The target is the bacterial regulatory protein ArsR.

Target sequence: MKEDAYEMYASIFKALAHPKRIMIVELLSKYGELCVCSIAQKLNIDQPSVSKHLNILKNAGIVRSEKKGLTVNYKLQTPCILNSLKCAANIIKEDLKGKFSLSTEIDFEIDEQKIREGD

Starting minibinder: GAEEGKRYIKREMRKFLKELKKAGVPGADKVIATMEEAAEEIDPSNPKDVIEVIALAKAFVLLMIEKAKSQ

The predicted pose of the binder on its target:
């Protein structure tokens, strides 16, 4: 049934809905494959935290691990689809930032109301 | 603050549920419940994180709607 595909999308969203995990996926998209130590160094966070996030991503089928000699490297399982979703999300994110900057009914603290710092 | 961020997330998820149901996406209630649960891990007082999670959720909702339309 096609119901399973939609539940799979929701499960992928669940695994990605964390700032650190989004950053890990972006790094793996950029570099292809990385070990835990490289990811930790690039994100300036501890290796146990990176390992925990990678396990969450691996259990959701987003990344896979490969043993290369004495190290374990991680890479995206299906990079094309994930990159397309992140690209769409980035476009939507920029649109939402613009709307909040127009002094809408929602009062979030987004960089002094007139932010341009969505670097 | 935090209560405003939580309220915004709930409101957007309810809108997403209506759109999924309108498009005939099977299991829309369960899909949105899963997405709401995942969003609970976001700091609702952090506007950047709130915007990012809602943008990601909307990207997934649009994908699901397009898939349902192509059936």
């Amino acid at each position: 049934m096609k119901e399973d595909a939609y539940e799979m999308y929701a499960s992928i969203f669940k695994a990605l809905a964390h700032p650190k995990r989004i950053m890990i996926v972006e790094l793996l998209s950029k570099y292809g494959e990385l070990c835990v130590c490289s990811i930790a160094q690039k994100l300036n966070i501890d290796q146990p935290s990176v390992s925990k996030h990678l396990n969450i991503l691996k259990n959701a089928g987003i990344v896979r691990s490969e043993k290369k000699g004495l190290t374990v490297n991680y890479k995206l399982q299906t990079p094309c689809i994930l990159n397309s979703l992140k690209c769409a999300a980035n476009i939507i994110k920029e649109d939402l930032k613009g709307k909040f900057s127009l002094s809408t009914e929602i009062d979030f603290e987004i960089d002094e109301q007139k932010i341009r710092e969505g670097d | 603050g935090a209560e405003e961020g939580k309220r915004y997330i709930k409101r957007e998820m309810r809108k997403f549920l209506k759109e999924l149901k309108k498009a005939g996406v099977p299991g829309a209630d369960k899909v949105i419940a899963t997405m709401e649960e995942a969003a609970e891990e976001i700091d609702p007082s952090n506007p950047k994180d709130v915007i990012e999670v809602i943008a990601l959720a909307k990207a997934f909702v649009l994908l699901m709607i397009e898939k349902a339309k192509s059936q």

All structures and effects described here come from computational prediction, not measurement, and real binding may differ.

The first variant is E52V. Glu52, in binder helix 3, rests against target Ile22 and Lys93. The edit is computed to be favorable. Val52 trades those partners for target Ile92, while binder Ile51 moves onto Ile92 and binder Ala55 reaches target Ala88. A compact nonpolar group probably suits this hydrophobic surface better than a carboxylate. This variant becomes the current lead.

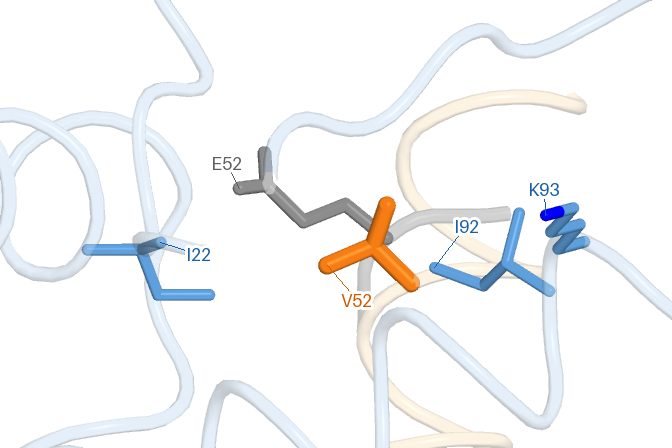
E52V beside target Ile22, Ile92 and Lys93, with the old side chain gray, the new one orange and target residues blue. These views use one predicted model apiece and draw its polar contacts as dashes; a bond that most other predictions lack is treated as absent in the text.

F60P replaces a helix 3 ring that nestles among target Tyr9, Ile12, Phe13 and Ser84. Predicted binding is far weaker, and the binder can no longer be placed reliably. Proline removes the aromatic surface and lacks the backbone amide hydrogen a helix needs, so both packing and fold probably suffer.

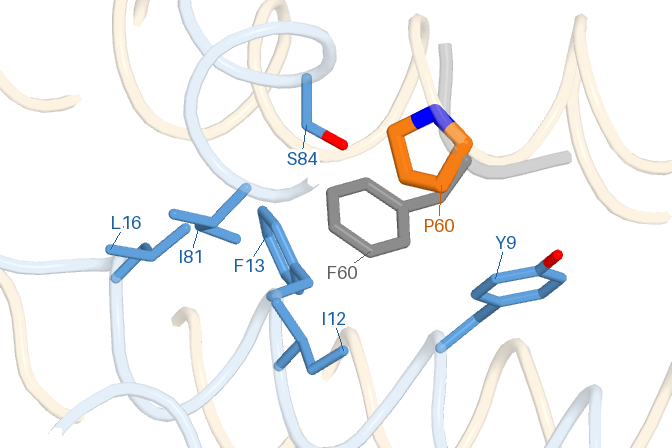
F60P with target Tyr9, Ile12, Phe13, Leu16, Ile81 and Ser84.

In K30R+V31D+K48M, binder Lys30 starts out salt-bridged to target Glu7, binder Val31 lies against target Tyr6, and binder Lys48 grazes target Gln113. The variant badly underperforms in silico, with no dependable binding mode. Putting aspartate against an aromatic ring is a plausible cause, but the edits are not tested separately.

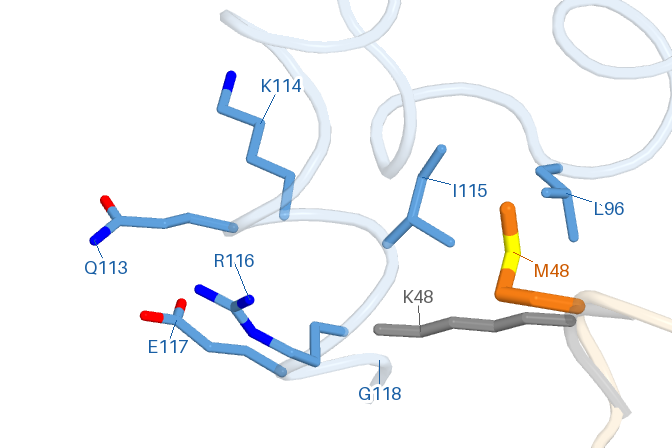
K48M overlaid on the earlier pose, near target Leu96 and Gln113 through Gly118.

V53F enlarges a helix 3 residue that only brushes target Phe13 and Ala17. The modelled interface improves. Phe53 makes full contact with both, and binder Met35, Glu41 and Phe60 gain target Ala10, His18 and Leu16, respectively. The ring apparently fills space that valine leaves empty. V53F joins E52V in the current lead.

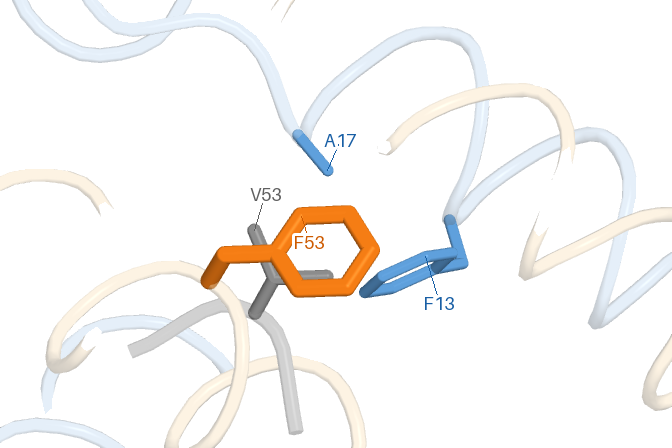
V53F beside target Phe13 and Ala17.

Next comes K15I+D49E+L62H. Binder Lys15 has no lasting target partner, binder Asp49 leans on target Pro19, and binder Leu62 skims target Ile91. The combination is computed to be unfavorable. Each new residue keeps essentially the old relationship with the target, so the contacts do not explain the loss.

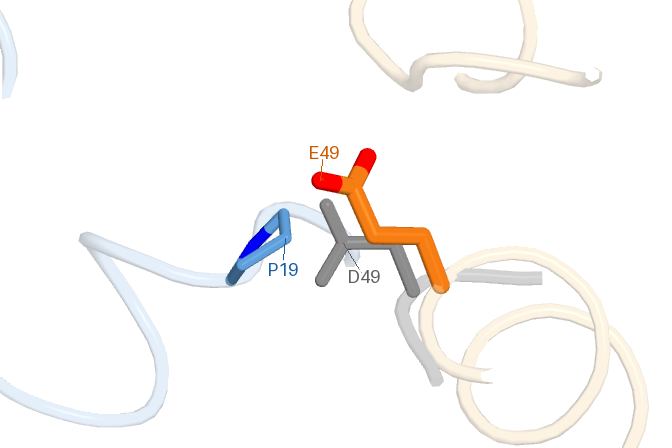
D49E beside target Pro19.

L56Y alters a helix 3 leucine surrounded by target Phe13, Leu16, Ala17, Ser84 and Ala88. Predicted binding is weaker. Tyr56 keeps Phe13 and Leu16 but exchanges the others for target Ile22, Lys86 and Ala89. The binder shifts, pulling its Ile51 off target Ile92 and its Ala55 off target Ala88 and Ile91. Tyrosine seems too large for this site.

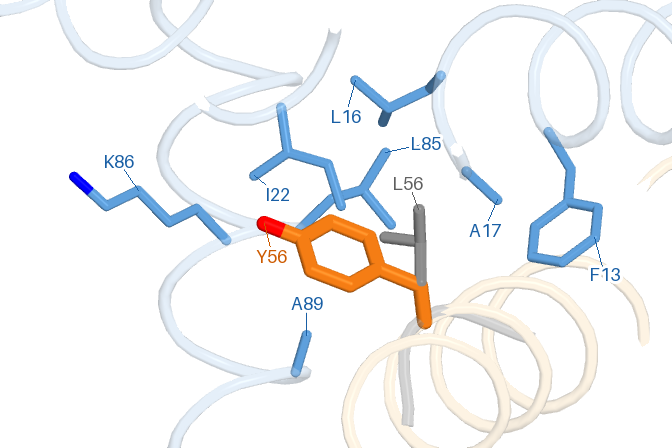
L56Y with target Phe13, Leu16, Ala17, Ile22, Leu85, Lys86 and Ala89.

P47K+I51Y+A55D changes the early part of helix 3. Binder Pro47 has no consistent target contact, Ile51 touches target Ile92, and Ala55 sits against target Ala88, Ile91 and Ile92. The modelled interface deteriorates. Lys47 finds no partner, Tyr51 meets target Lys99, and Asp55 forms a salt bridge with that lysine but lies close to the like charge of target Asp95. The bridge probably cannot repay this repulsion and the lost hydrophobic contacts.

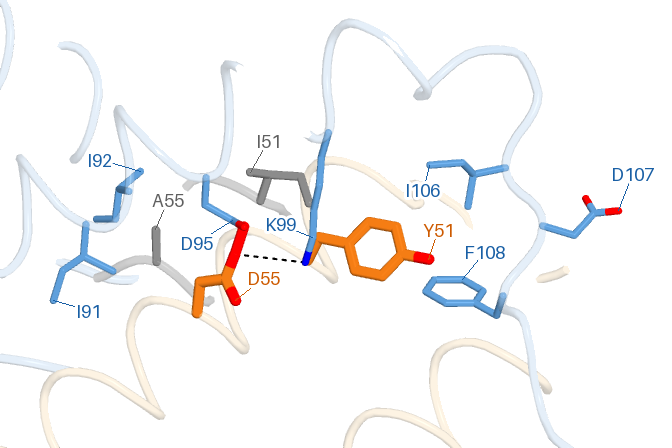
A55D and I51Y with target Ile91, Ile92, Asp95, Lys99 and Ile106 through Phe108.

In A38E+E41Y+F60K, binder Ala38 initially touches target Lys14, and binder Glu41 meets target His18 and pairs with target Arg21. Binder Phe60 occupies the site lined by target Tyr9, Ile12, Phe13, Leu16 and Ser84. Predicted binding is much weaker, and the arrangement of the complex becomes uncertain. Burying lysine at position 60 is a likely liability, though removing the salt bridge or crowding position 38 could contribute.

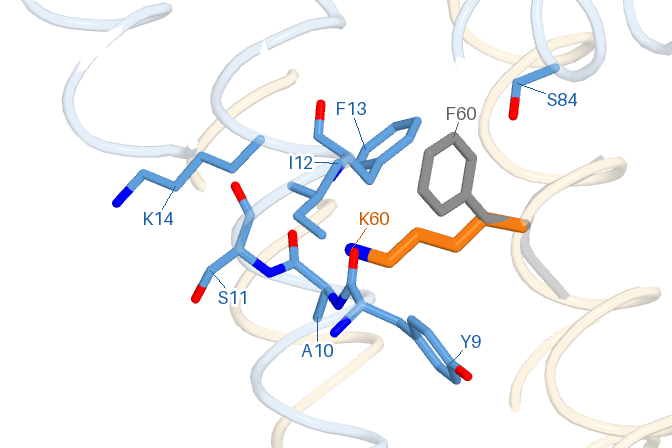
F60K overlaid on the earlier pose, with target Tyr9 through Lys14 and Ser84.

E4H+I51F+K67Y involves binder Glu4, which has no regular partner, Ile51, which contacts target Ile92, and Lys67, which lies along target Tyr6 and Tyr9. This variant underperforms in silico. His4 reaches target Arg116 and Tyr67 adds target Ala5, but Phe51 holds no stable contact, and binder Pro26 leaves target Lys2. Losing the grip on Ile92 may outweigh the gains at the edges.

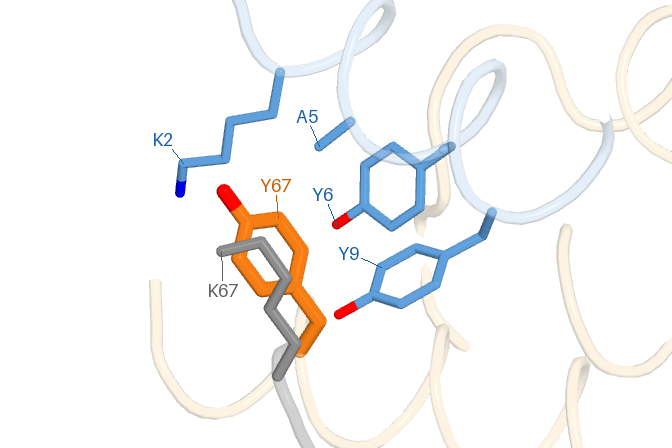
K67Y with target Lys2, Ala5, Tyr6 and Tyr9.

E4Q+F60Y+A68V edits the unengaged binder Glu4, the Phe60 ring beside target Tyr9 and Phe13, and binder Ala68, whose backbone hydrogen-bonds to target Tyr6. Predicted binding is stronger. Tyr60 gives up target Leu16 but keeps its other neighbors and forms a hydrogen bond with target Ser84. Val68 retains the backbone bond, Gln4 grazes target Glu105, and binder Met64 gains target Ala10. An aromatic ring with a satisfied hydroxyl is an attractive explanation, although no variant isolates it. All three edits enter the current lead.

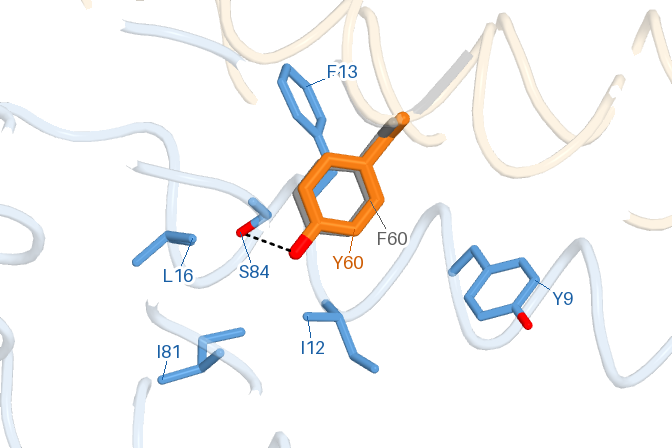
F60Y with target Tyr9, Ile12, Phe13, Leu16, Ile81 and Ser84.

Before I42M+K48E+M64Q, binder Ile42 lightly touches target Ala17, His18 and Pro19, binder Lys48 brushes target Ile110, and binder Met64 covers target Tyr6, Tyr9 and Ala10. The edits are computed to be strongly unfavorable, leaving no trustworthy complex. A polar amide may be a poor substitute for methionine against the tyrosines, but the other edits could share responsibility.

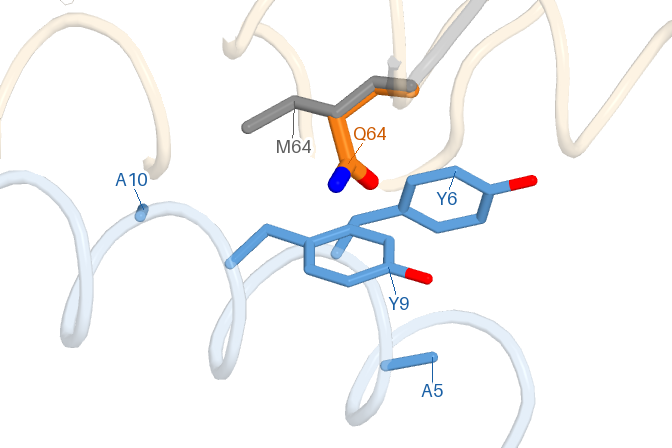
M64Q overlaid on the earlier pose, with target Ala5, Tyr6, Tyr9 and Ala10.

I51V shortens a binder side chain that now contacts target Ile92, Leu96 and Ile110. Predicted binding is essentially unchanged. Val51 keeps Ile92 and meets target Phe108 in place of the others, suggesting that either branched aliphatic residue can serve. The current lead retains isoleucine.

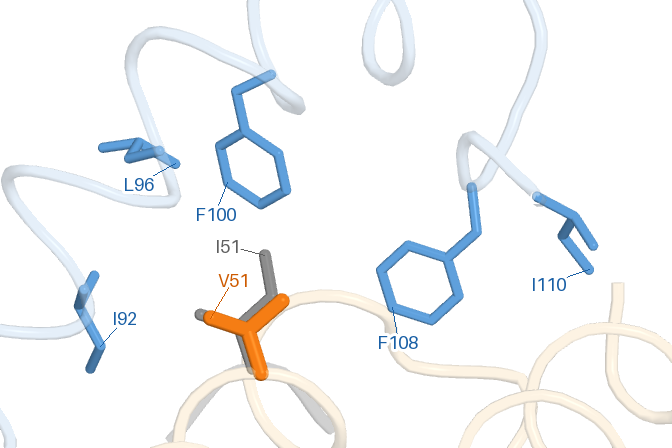
I51V with target Ile92, Leu96, Phe100, Phe108 and Ile110.

A55L enlarges the binder methyl group tucked against target Ala88, Ile91 and Ile92. The modelled interface deteriorates sharply. Leu55 keeps only Ile92, and the binder moves, separating its Ile51 from Ile92 and its Leu56 from target Ser84 and Ala88. The helices probably approach too closely here for leucine, which wedges them apart.

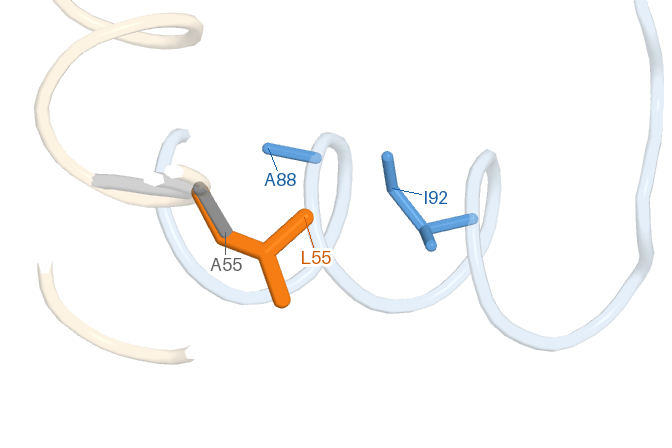
A55L beside target Ala88 and Ile92, with the old binder overlaid on the new pose.

In M35A+D49R+A57V, binder Met35 originally contacts target Ala10 and Phe13, Asp49 touches target Pro19, and Ala57 also meets Phe13. The variant is computed to be highly unfavorable, with no credible placement on the target. Opening a gap on one side of Phe13 while adding bulk on another may spoil the fit, though the arginine's role cannot be separated out.

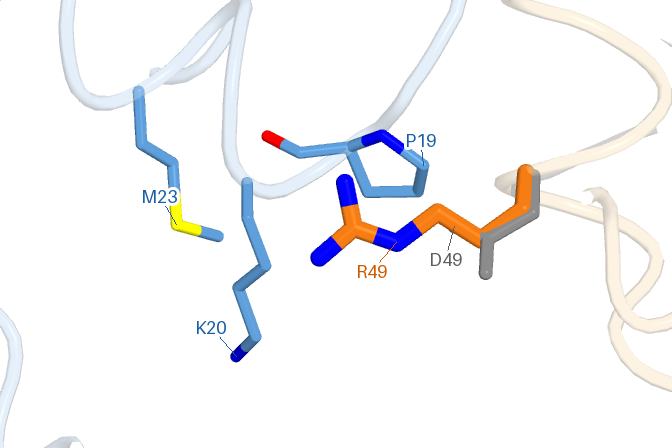
D49R overlaid on the earlier pose, near target Pro19, Lys20 and Met23.

M35L changes only the helix 2 methionine that lies against target Ala10 and Phe13. Predicted binding is far weaker, and the model cannot settle on a bound arrangement. Both residues are hydrophobic, so shape probably matters: methionine's flexible, unbranched chain may fit where a forked one cannot.

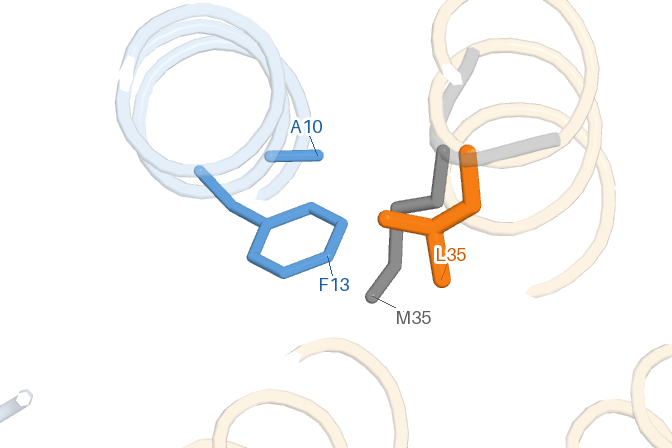
M35L beside target Ala10 and Phe13.

K15Q removes a positive charge in binder helix 1 that, in the current lead, lies near target Lys99. The variant performs about equally in silico. Gln15 has no persistent target contact, and any repulsion it relieves is presumably minor. The edit is not carried forward.

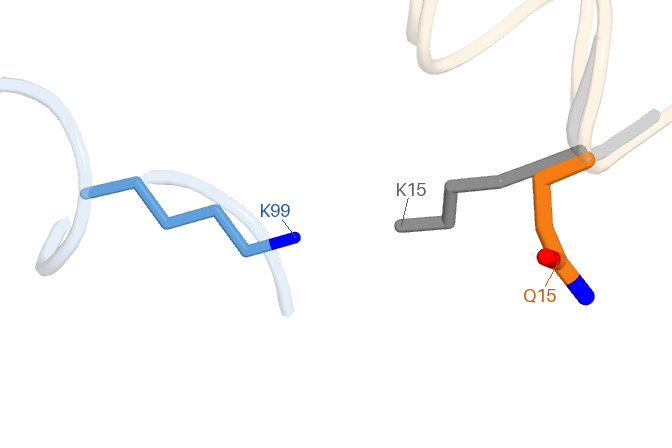
K15Q near target Lys99.

The best design overall is E4Q+E52V+V53F+F60Y+A68V. It far outperforms the starting binder in silico, and its interface is modelled with confidence.

Final sequence: GAEQGKRYIKREMRKFLKELKKAGVPGADKVIATMEEAAEEIDPSNPKDVIVFIALAKAYVLLMIEKVKSQ

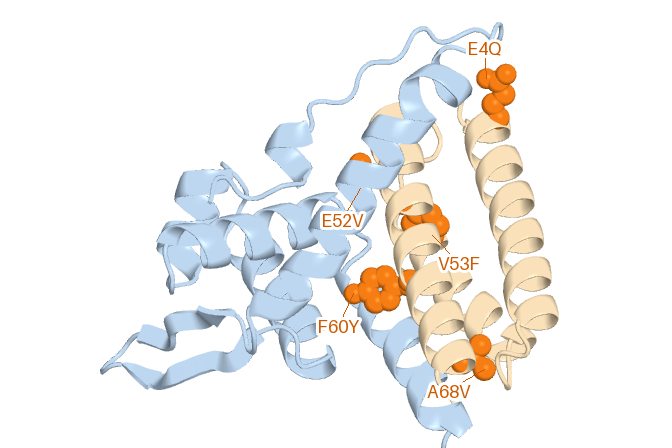
The final complex, with the target pale blue, the binder pale orange and side chains that differ from the start as orange spheres.

The predictions favor a closely fitted hydrophobic surface, supplied by binder helices 2 and 3 and centered on target Phe13. On the binder, this means phenylalanine at 53, leucine at 56, methionine at 35 and an aromatic ring at 60, where tyrosine can also hydrogen-bond to target Ser84. Facing target Ala88, Ile91 and Ile92, the model prefers alanine at 55 and accepts isoleucine or valine at 51. Valine is favored over glutamate at 52, although it has no steady target contact in the final complex.

Binder Val31, Met64 and Lys67 cover target Tyr6, and around the rim binder Glu12, Glu37, Glu41 and Lys58 pair with target Lys99, Lys14, Arg21 and Asp95, respectively. None of these binder residues is tested alone.

The predictions argue most clearly against extra bulk at binder positions 55 and 56, leucine at 35 and proline at 60. With less certainty, since the evidence comes from combined edits, they also discourage aromatic rings at 51, charges at 31, 55 and 60, and a polar residue at 64.